Interviewer: The target is a nucleotidyltransferase family protein from Bacteroidales: MNALIFAAGLGTRLRPLTDSCPKALVEVGGEPMLGRVISRVVAAGADRIVVNVHHFPDMVADYLRRTDFGVDVLVSDERDCLLDTGGGLLKAMPLFDNDEPILLHNADILTDSPLGGQIGAHRASGADATLLVDLRESSRRLLFDGSMRMRGWARADFSEVRPSGLDTSGLEPLAFGGVHVVSRSVEPLLEEYALVHGRAFSITDFYVAVCGRSVIRGFRPAGIYRWYDIGRQTSLAAARTAVGAGLL

The starting design is a 91-residue minibinder: MIKVKFYRKGDTIVAVFLKNGKYADYLLFVKKRGKWYSSPSDYDIKEMLEFIKKKGFKEIKEEEDPKEVEKTVEGITGYAESGEFHKKPYN

This is the structural model for those sequences.
Amino acid sequence: MNALIFAAGLGTRLRPLTDSCPKALVEVGGEPMLGRVISRVVAAGADRIVVNVHHFPDMVADYLRRTDFGVDVLVSDERDCLLDTGGGLLKAMPLFDNDEPILLHNADILTDSPLGGQIGAHRASGADATLLVDLRESSRRLLFDGSMRMRGWARADFSEVRPSGLDTSGLEPLAFGGVHVVSRSVEPLLEEYALVHGRAFSITDFYVAVCGRSVIRGFRPAGIYRWYDIGRQTSLAAARTAVGAGLL
Amino acid sequence: MIKVKFYRKGDTIVAVFLKNGKYADYLLFVKKRGKWYSSPSDYDIKEMLEFIKKKGFKEIKEEEDPKEVEKTVEGITGYAESGEFHKKPYN
């Protein structure tokens, strides 16, 4: 199975820590976040991993060279241009030499969400993408119908809805968790999107644009799991506290 | 000096952190199946303060915090006061 780990973020909300260290190498429980995420996707069955890099790219590459994860770990080097998640995925596609799904995971998310269950749901449904979603307070929401198919996107107050004119009645707004599985079927859609919008684009904007003509499903875990975004100092400290307490 | 204010509405608690008298950051908690968990949010501190006000959250005393919330916040406050909050990797 393939995985892409998004490690190109600038980490501006963690300054001054990230003035000398990429966010992906920030430690939780004595381990760099990138290493934790790689180990997590390896445990879920990933055997070909790509890590995209932009901020301190040589530090990230050096870390990956020094660390044995028991699988191939390749670098997609974005130092010349920050491509965002959608552009980063498109650039990394040629580094996957098979037709297996790609597990996408942000390097700054500490979670024990059930990857096996999410991967299984993706394969069973034949969806183009399967997104970790949950009911959370968020300024932006993805909109799902009764079968958990993505139909659109909205701001929390519904002051902006995409696509324009979408009937949101009967749709459930859920927050995206930064863990998703895509089939290789998204590649021509990503290429088409990039021709219109340029090579730097958010994967969320891409999902919104194509959800009407592709099958993008939400995966909402039935059980309880923990989820931390280490992109803010309090969330980082909460993550460190949880790991120190043995909860992750 | 770190101070924390707690705001609750139903099964949601927001811990708001003040550094030297200024609002600095927050942590959001939700109750699931009888227990409290940290819950992520993409609001900045200004947006979170407006959310608390608009949704009618009520300030509660620290003693009214659920055990899980209190333990998490105490851990964070301890890190901030010790200076470990800014510790670099592998230092």

Where is the site?

Designer: It spans the target's D134 to R140 stretch, its A222 to R232 loops and strand, and its Q233 to T241 helix, plus P16 and L17. All structures and binding outcomes here are computational estimates, with nothing measured.

Interviewer: Suppose the binder takes K32Y in strand 3 and R33Y in the adjoining loop. Is that an upgrade?

Designer: The start has no reliable placement on the target, so the old contacts are unknown. The prediction is a downgrade. This mutant cannot be placed either, leaving the cause open.

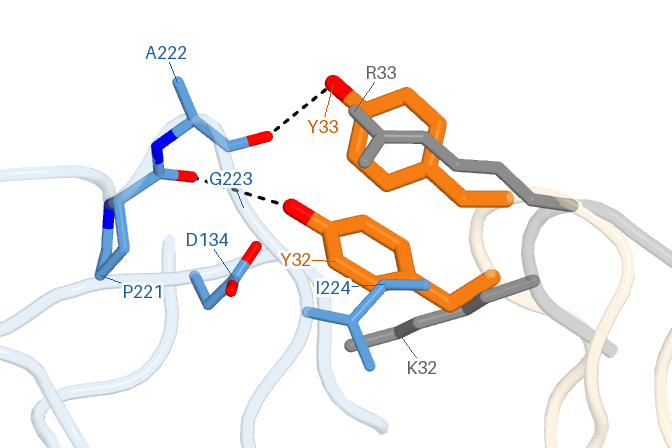
K32Y and R33Y near target A222 and I224, with old side chains gray, new ones orange and target residues blue. The close-ups each come from a single predicted structure, whose polar contacts are dashed; some don't hold up in repeat predictions, and the text doesn't count them.

Interviewer: How does the loop swap D42N compare with the start?

Designer: Its predicted affinity falls short, with no trustworthy pose to explain why.

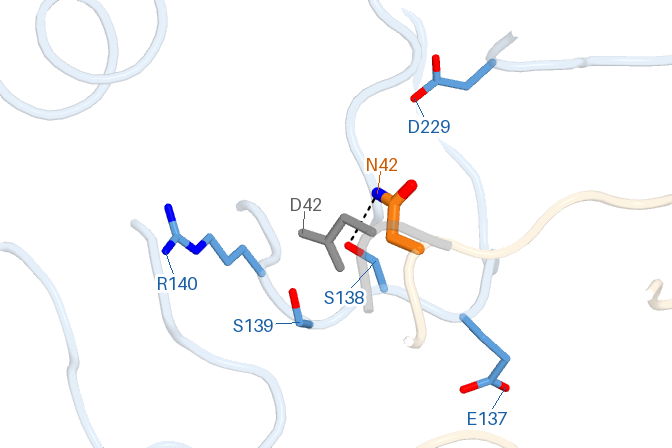
D42N near target S139 and R140.

Interviewer: Is P40Q, in the same loop, a downgrade?

Designer: No, a predicted upgrade, and it carries forward. A pose emerges, with Q40 resting against target W227 and Y228 and hydrogen-bonding to S235. Glutamine's reach and polar tip, which proline lacks, probably help seat the loop.

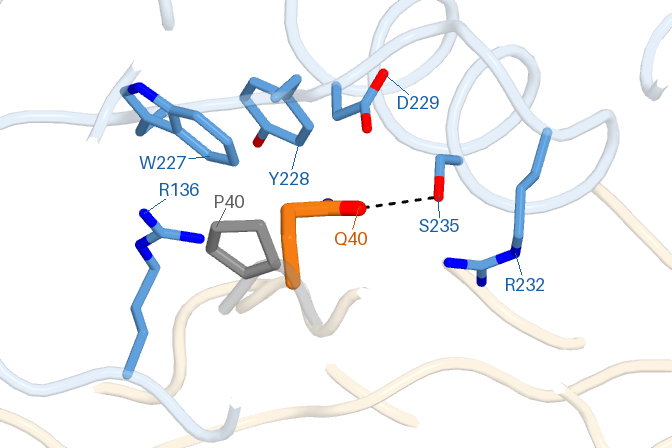
P40Q near target W227, Y228 and S235.

Interviewer: In strand 3, D25 makes a salt bridge with target R232 and a hydrogen bond to T234. Loop residue S39 grazes target R136. Does the binder attach better after D25N and S39P?

Designer: No, it is predicted to attach far less well, and its placement becomes uncertain. Losing the charge or constraining the loop with proline could each be responsible.

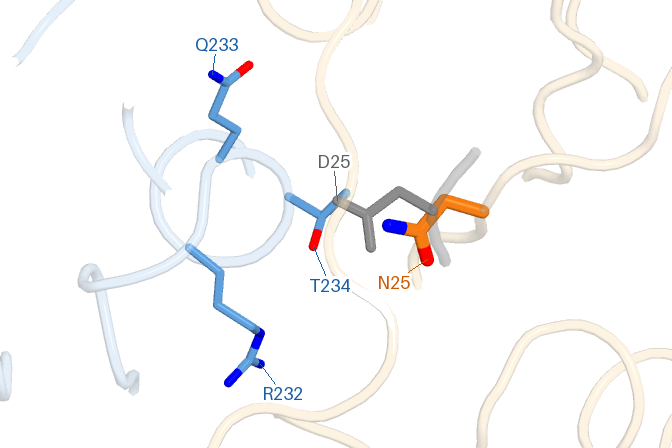
D25N near target R232 and T234.

Interviewer: L28 in strand 3 brushes target E137, while loop residue P89 has no steady partner. Would L28R with P89Y bind weaker or stronger?

Designer: Much weaker, by prediction, with no dependable pose. Arginine might seem suited to a nearby glutamate, but these sparse contacts don't explain the result.

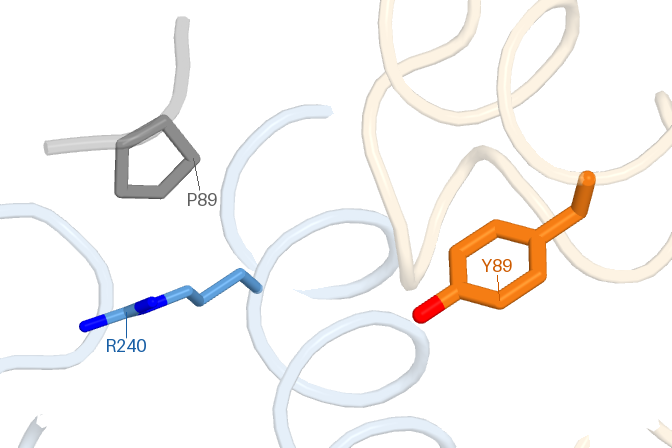
P89Y overlaid on the earlier pose, near target R240.

Interviewer: Y26 in strand 3 lies against target R232, and its backbone hydrogen-bonds to R232 and T234. Would Y26Q be an upgrade?

Designer: No, a large computed downgrade, and the pose is no longer clear. Glutamine can make the same backbone bonds, so the missing ring probably matters.

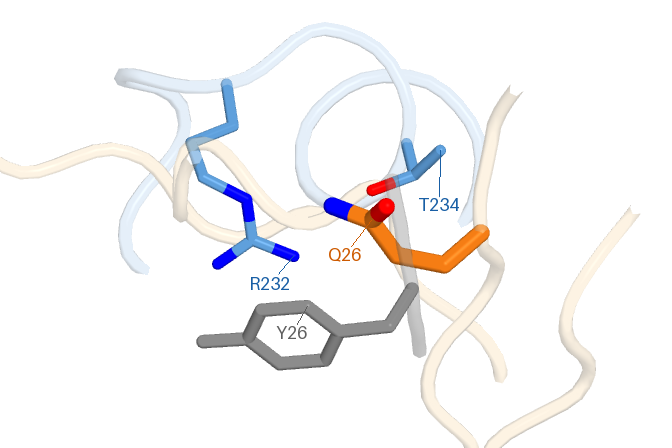
Y26Q overlaid on the earlier pose, near target R232 and T234.

Interviewer: K32 just reaches target I224, and Y37 in strand 4 covers I224 and R226. How does K32R with Y37E compare with the best design so far?

Designer: It falls far short in predicted affinity and cannot be placed reliably. Glutamate probably covers the hydrophobic I224 poorly, though neither swap is isolated.

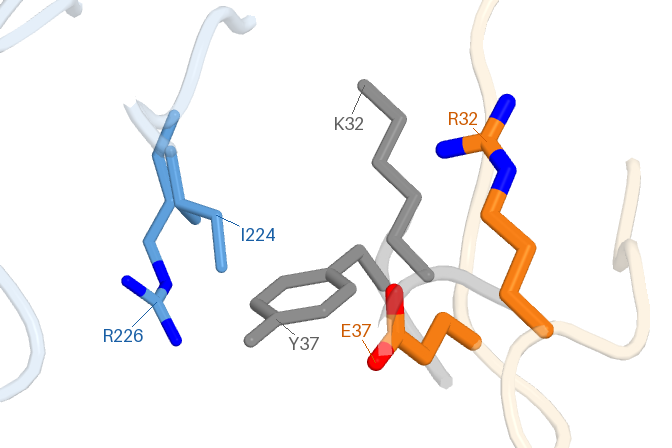
K32R and Y37E near target I224 and R226.

Interviewer: Y26 lies on target R232, and S38 in strand 4 meets target Y228. Should Y26W with S38V count as a downgrade?

Designer: No, a large predicted upgrade, and both carry forward. Their partners stay the same. Tryptophan may offer the arginine a broader aromatic face, while valine suits both a strand and a neighboring ring. The credit could belong to either or both.

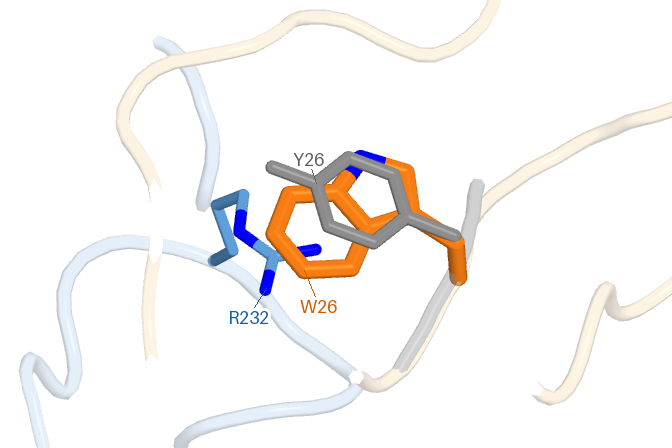
Y26W beside target R232.

Interviewer: D42 now hydrogen-bonds to target S139, including its backbone, and forms a salt bridge with R140. Loop residue F85 sits against target Q233 and A237. Do D42A and F85A improve attachment?

Designer: No, modelled attachment is far poorer, with no settled pose. Alanine can supply neither the polar bonds nor the ring's packing, so either loss could matter.

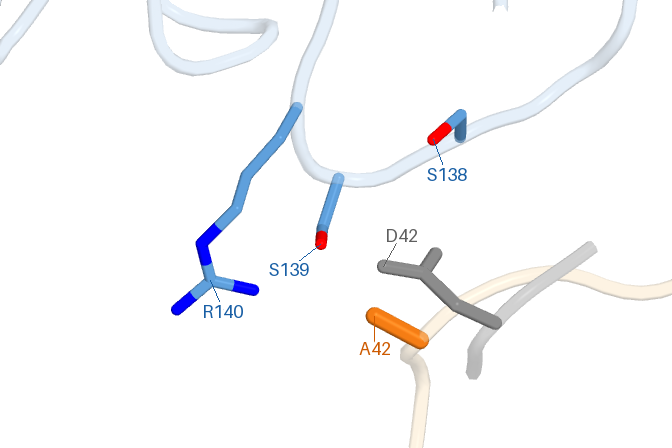
D42A overlaid on the earlier pose, near target S139 and R140.

Interviewer: Would changing only that aspartate, with D42H, make binding weaker or stronger?

Designer: Much weaker is the expectation, again without a reliable placement. Target S139 and R140 seem to favor a compact, negatively charged partner.

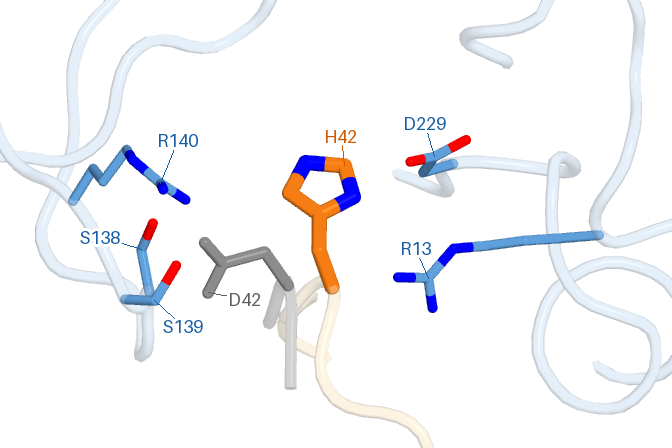
D42H near target S138, S139 and R140.

Interviewer: Next door, S41 touches target E137 and hydrogen-bonds to its backbone. Suppose S41H goes in. An upgrade?

Designer: No, a steep predicted downgrade. Histidine still touches E137, but that hydrogen bond disappears, as does one from binder Y43 to E137. Binder Q40 gains one to target R232, apparently too little compensation. The position probably suits a small hydroxyl side chain.

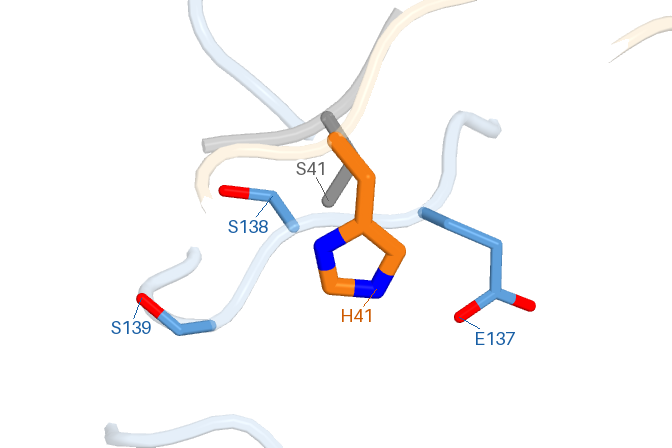
S41H near target E137 and S138.

Interviewer: I76 in helix 2 rests on target A237 and A238. How does the I76V mutant compare?

Designer: It far outperforms the best design so far in predicted affinity and takes its place. Valine keeps both alanines and adds target T234. Being one carbon smaller may let the helices nestle closer.

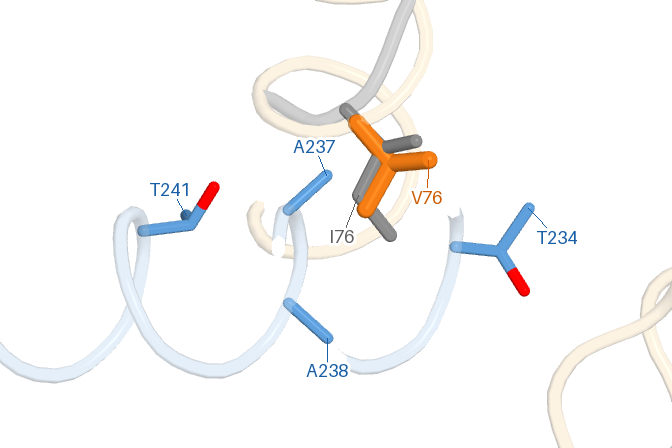
I76V near target T234, A237 and A238.

Interviewer: L28 skims target E137, and Y79 in helix 2 leans on target A237 and R240. Is L28M with Y79R a downgrade?

Designer: No, essentially a lateral move in the predictions, and neither is kept. M28 packs against E137, while R79 adds hydrogen bonds to target T241 and the R240 backbone. Binder E84 gains a salt bridge to R240, but binder D25 and P89 lose packing. The gains and losses may cancel.

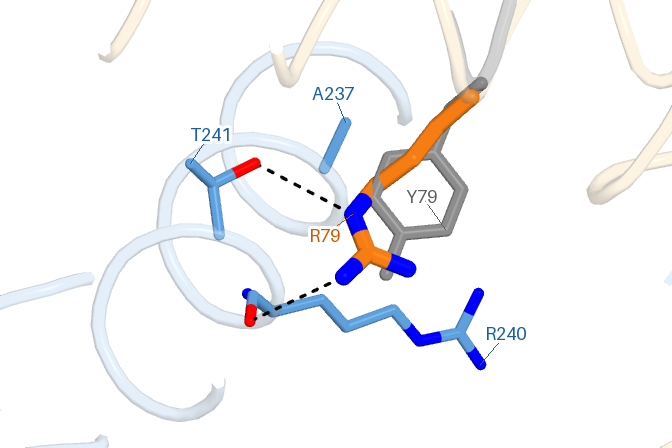
Y79R near target A237, R240 and T241.

Interviewer: F85 contacts target Q233 and A237, while K87 in the same loop has no lasting contact. Does the binder attach better with F85I and K87L?

Designer: Yes, it is predicted to attach better, and both stay. I85 keeps the same partners, L87 grazes target T234, and binder H86 gains a backbone hydrogen bond to Q233, although binder D25 and P89 shed some packing. The loop may fit the target helix better, through either swap.

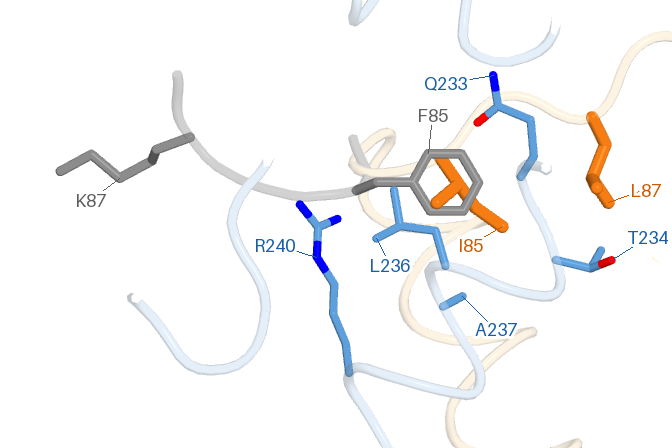
F85I and K87L near target Q233, T234 and A237.

Interviewer: V76 touches target T234, A237 and A238, and I85 touches Q233 and A237. Would reverting both, with V76I and I85F, bind weaker or stronger?

Designer: Far weaker, as computed. Position 76 loses T234, and although F85 picks it up, the H86 backbone bond vanishes. Together with the I76V result, this suggests that extra bulk fits poorly here.

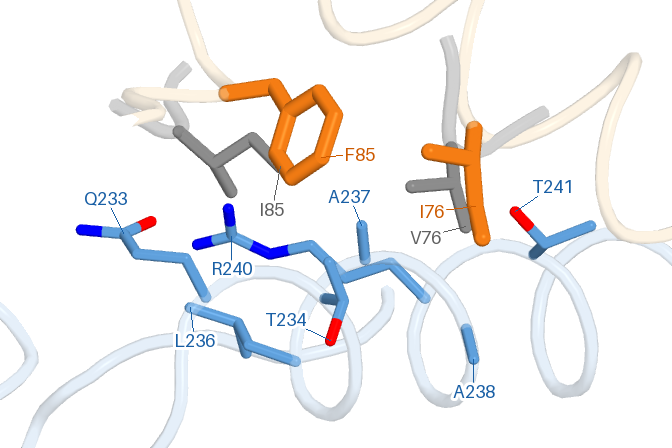
V76I and I85F near target Q233, T234, A237 and A238.

Interviewer: K71 in helix 2 lightly contacts target T241. Would K71H be an upgrade?

Designer: No, a large predicted downgrade. Histidine finds no steady partner, and binder V76 loses its packing on the target helix. Helix 2 may shift, since the lysine's faint contact hardly explains so much.

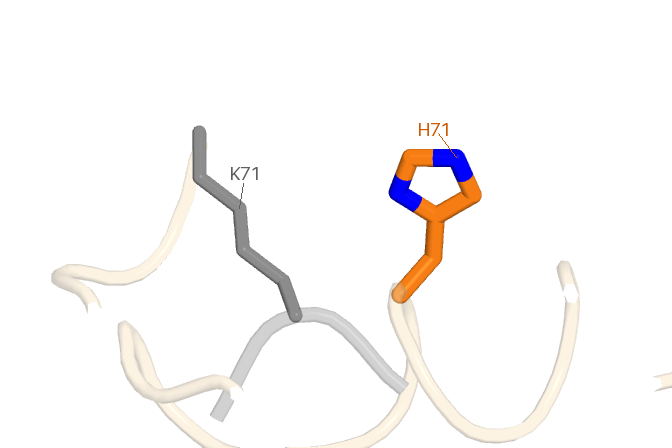
K71H, with the earlier binder overlaid on the mutant's pose.

Interviewer: Q40 engages target W227, Y228 and S235, and D42 engages target S138, S139 and R140. How does Q40I with D42N compare?

Designer: Its predicted affinity falls far short, and no convincing pose remains. Isoleucine cannot make glutamine's side-chain hydrogen bond, and asparagine cannot form the salt bridge. Both may contribute, and D42N alone also sets back the starting design.

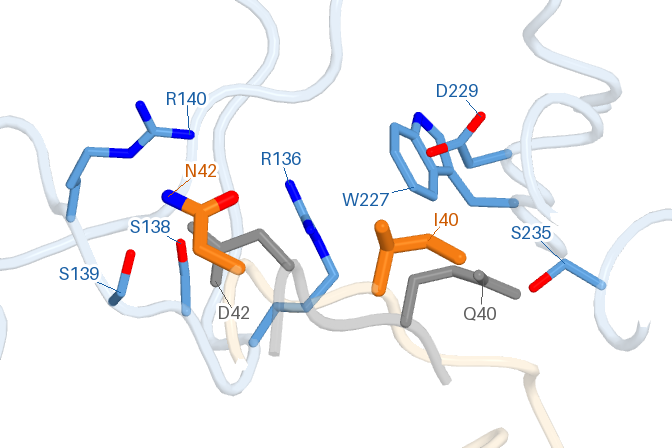
Q40I and D42N overlaid on the earlier pose, near target S139, R140, W227 and S235.

Interviewer: Which design is best overall?

Designer: The one carrying Y26W, S38V, P40Q, I76V, F85I and K87L. It has a confidently modelled interface and is predicted to bind far better than the start.

Its sequence is: MIKVKFYRKGDTIVAVFLKNGKYADWLLFVKKRGKWYVSQSDYDIKEMLEFIKKKGFKEIKEEEDPKEVEKTVEGVTGYAESGEIHLKPYN

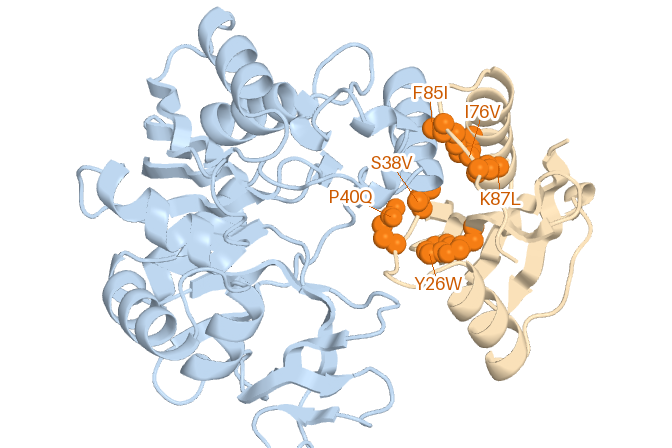
The whole complex, with the target pale blue, the binder pale orange and side chains that differ from the start as orange spheres.

Interviewer: What does this target want from a binder?

Designer: The predictions favor a polar binder loop, with glutamine at 40 for target W227, Y228 and S235, serine at 41 for the E137 backbone, and aspartate at 42 for S139 and R140.

On the binder's strands, they favor an aromatic ring at 26 against target R232. Paired swaps give less certain support to tryptophan as that ring, aspartate at 25, tyrosine at 37 over target I224 and R226, and valine at 38 on Y228.

Against the target helix, they favor modest hydrophobic side chains: valine at 76, and isoleucine at 85 together with leucine at 87, while lysine stays at 71.

They argue against removing the charge at 42, losing the ring at 26, proline at 40, histidine at 41 or 71, and extra bulk at 76. Added hydrogen bonds alone do not guarantee better predicted binding.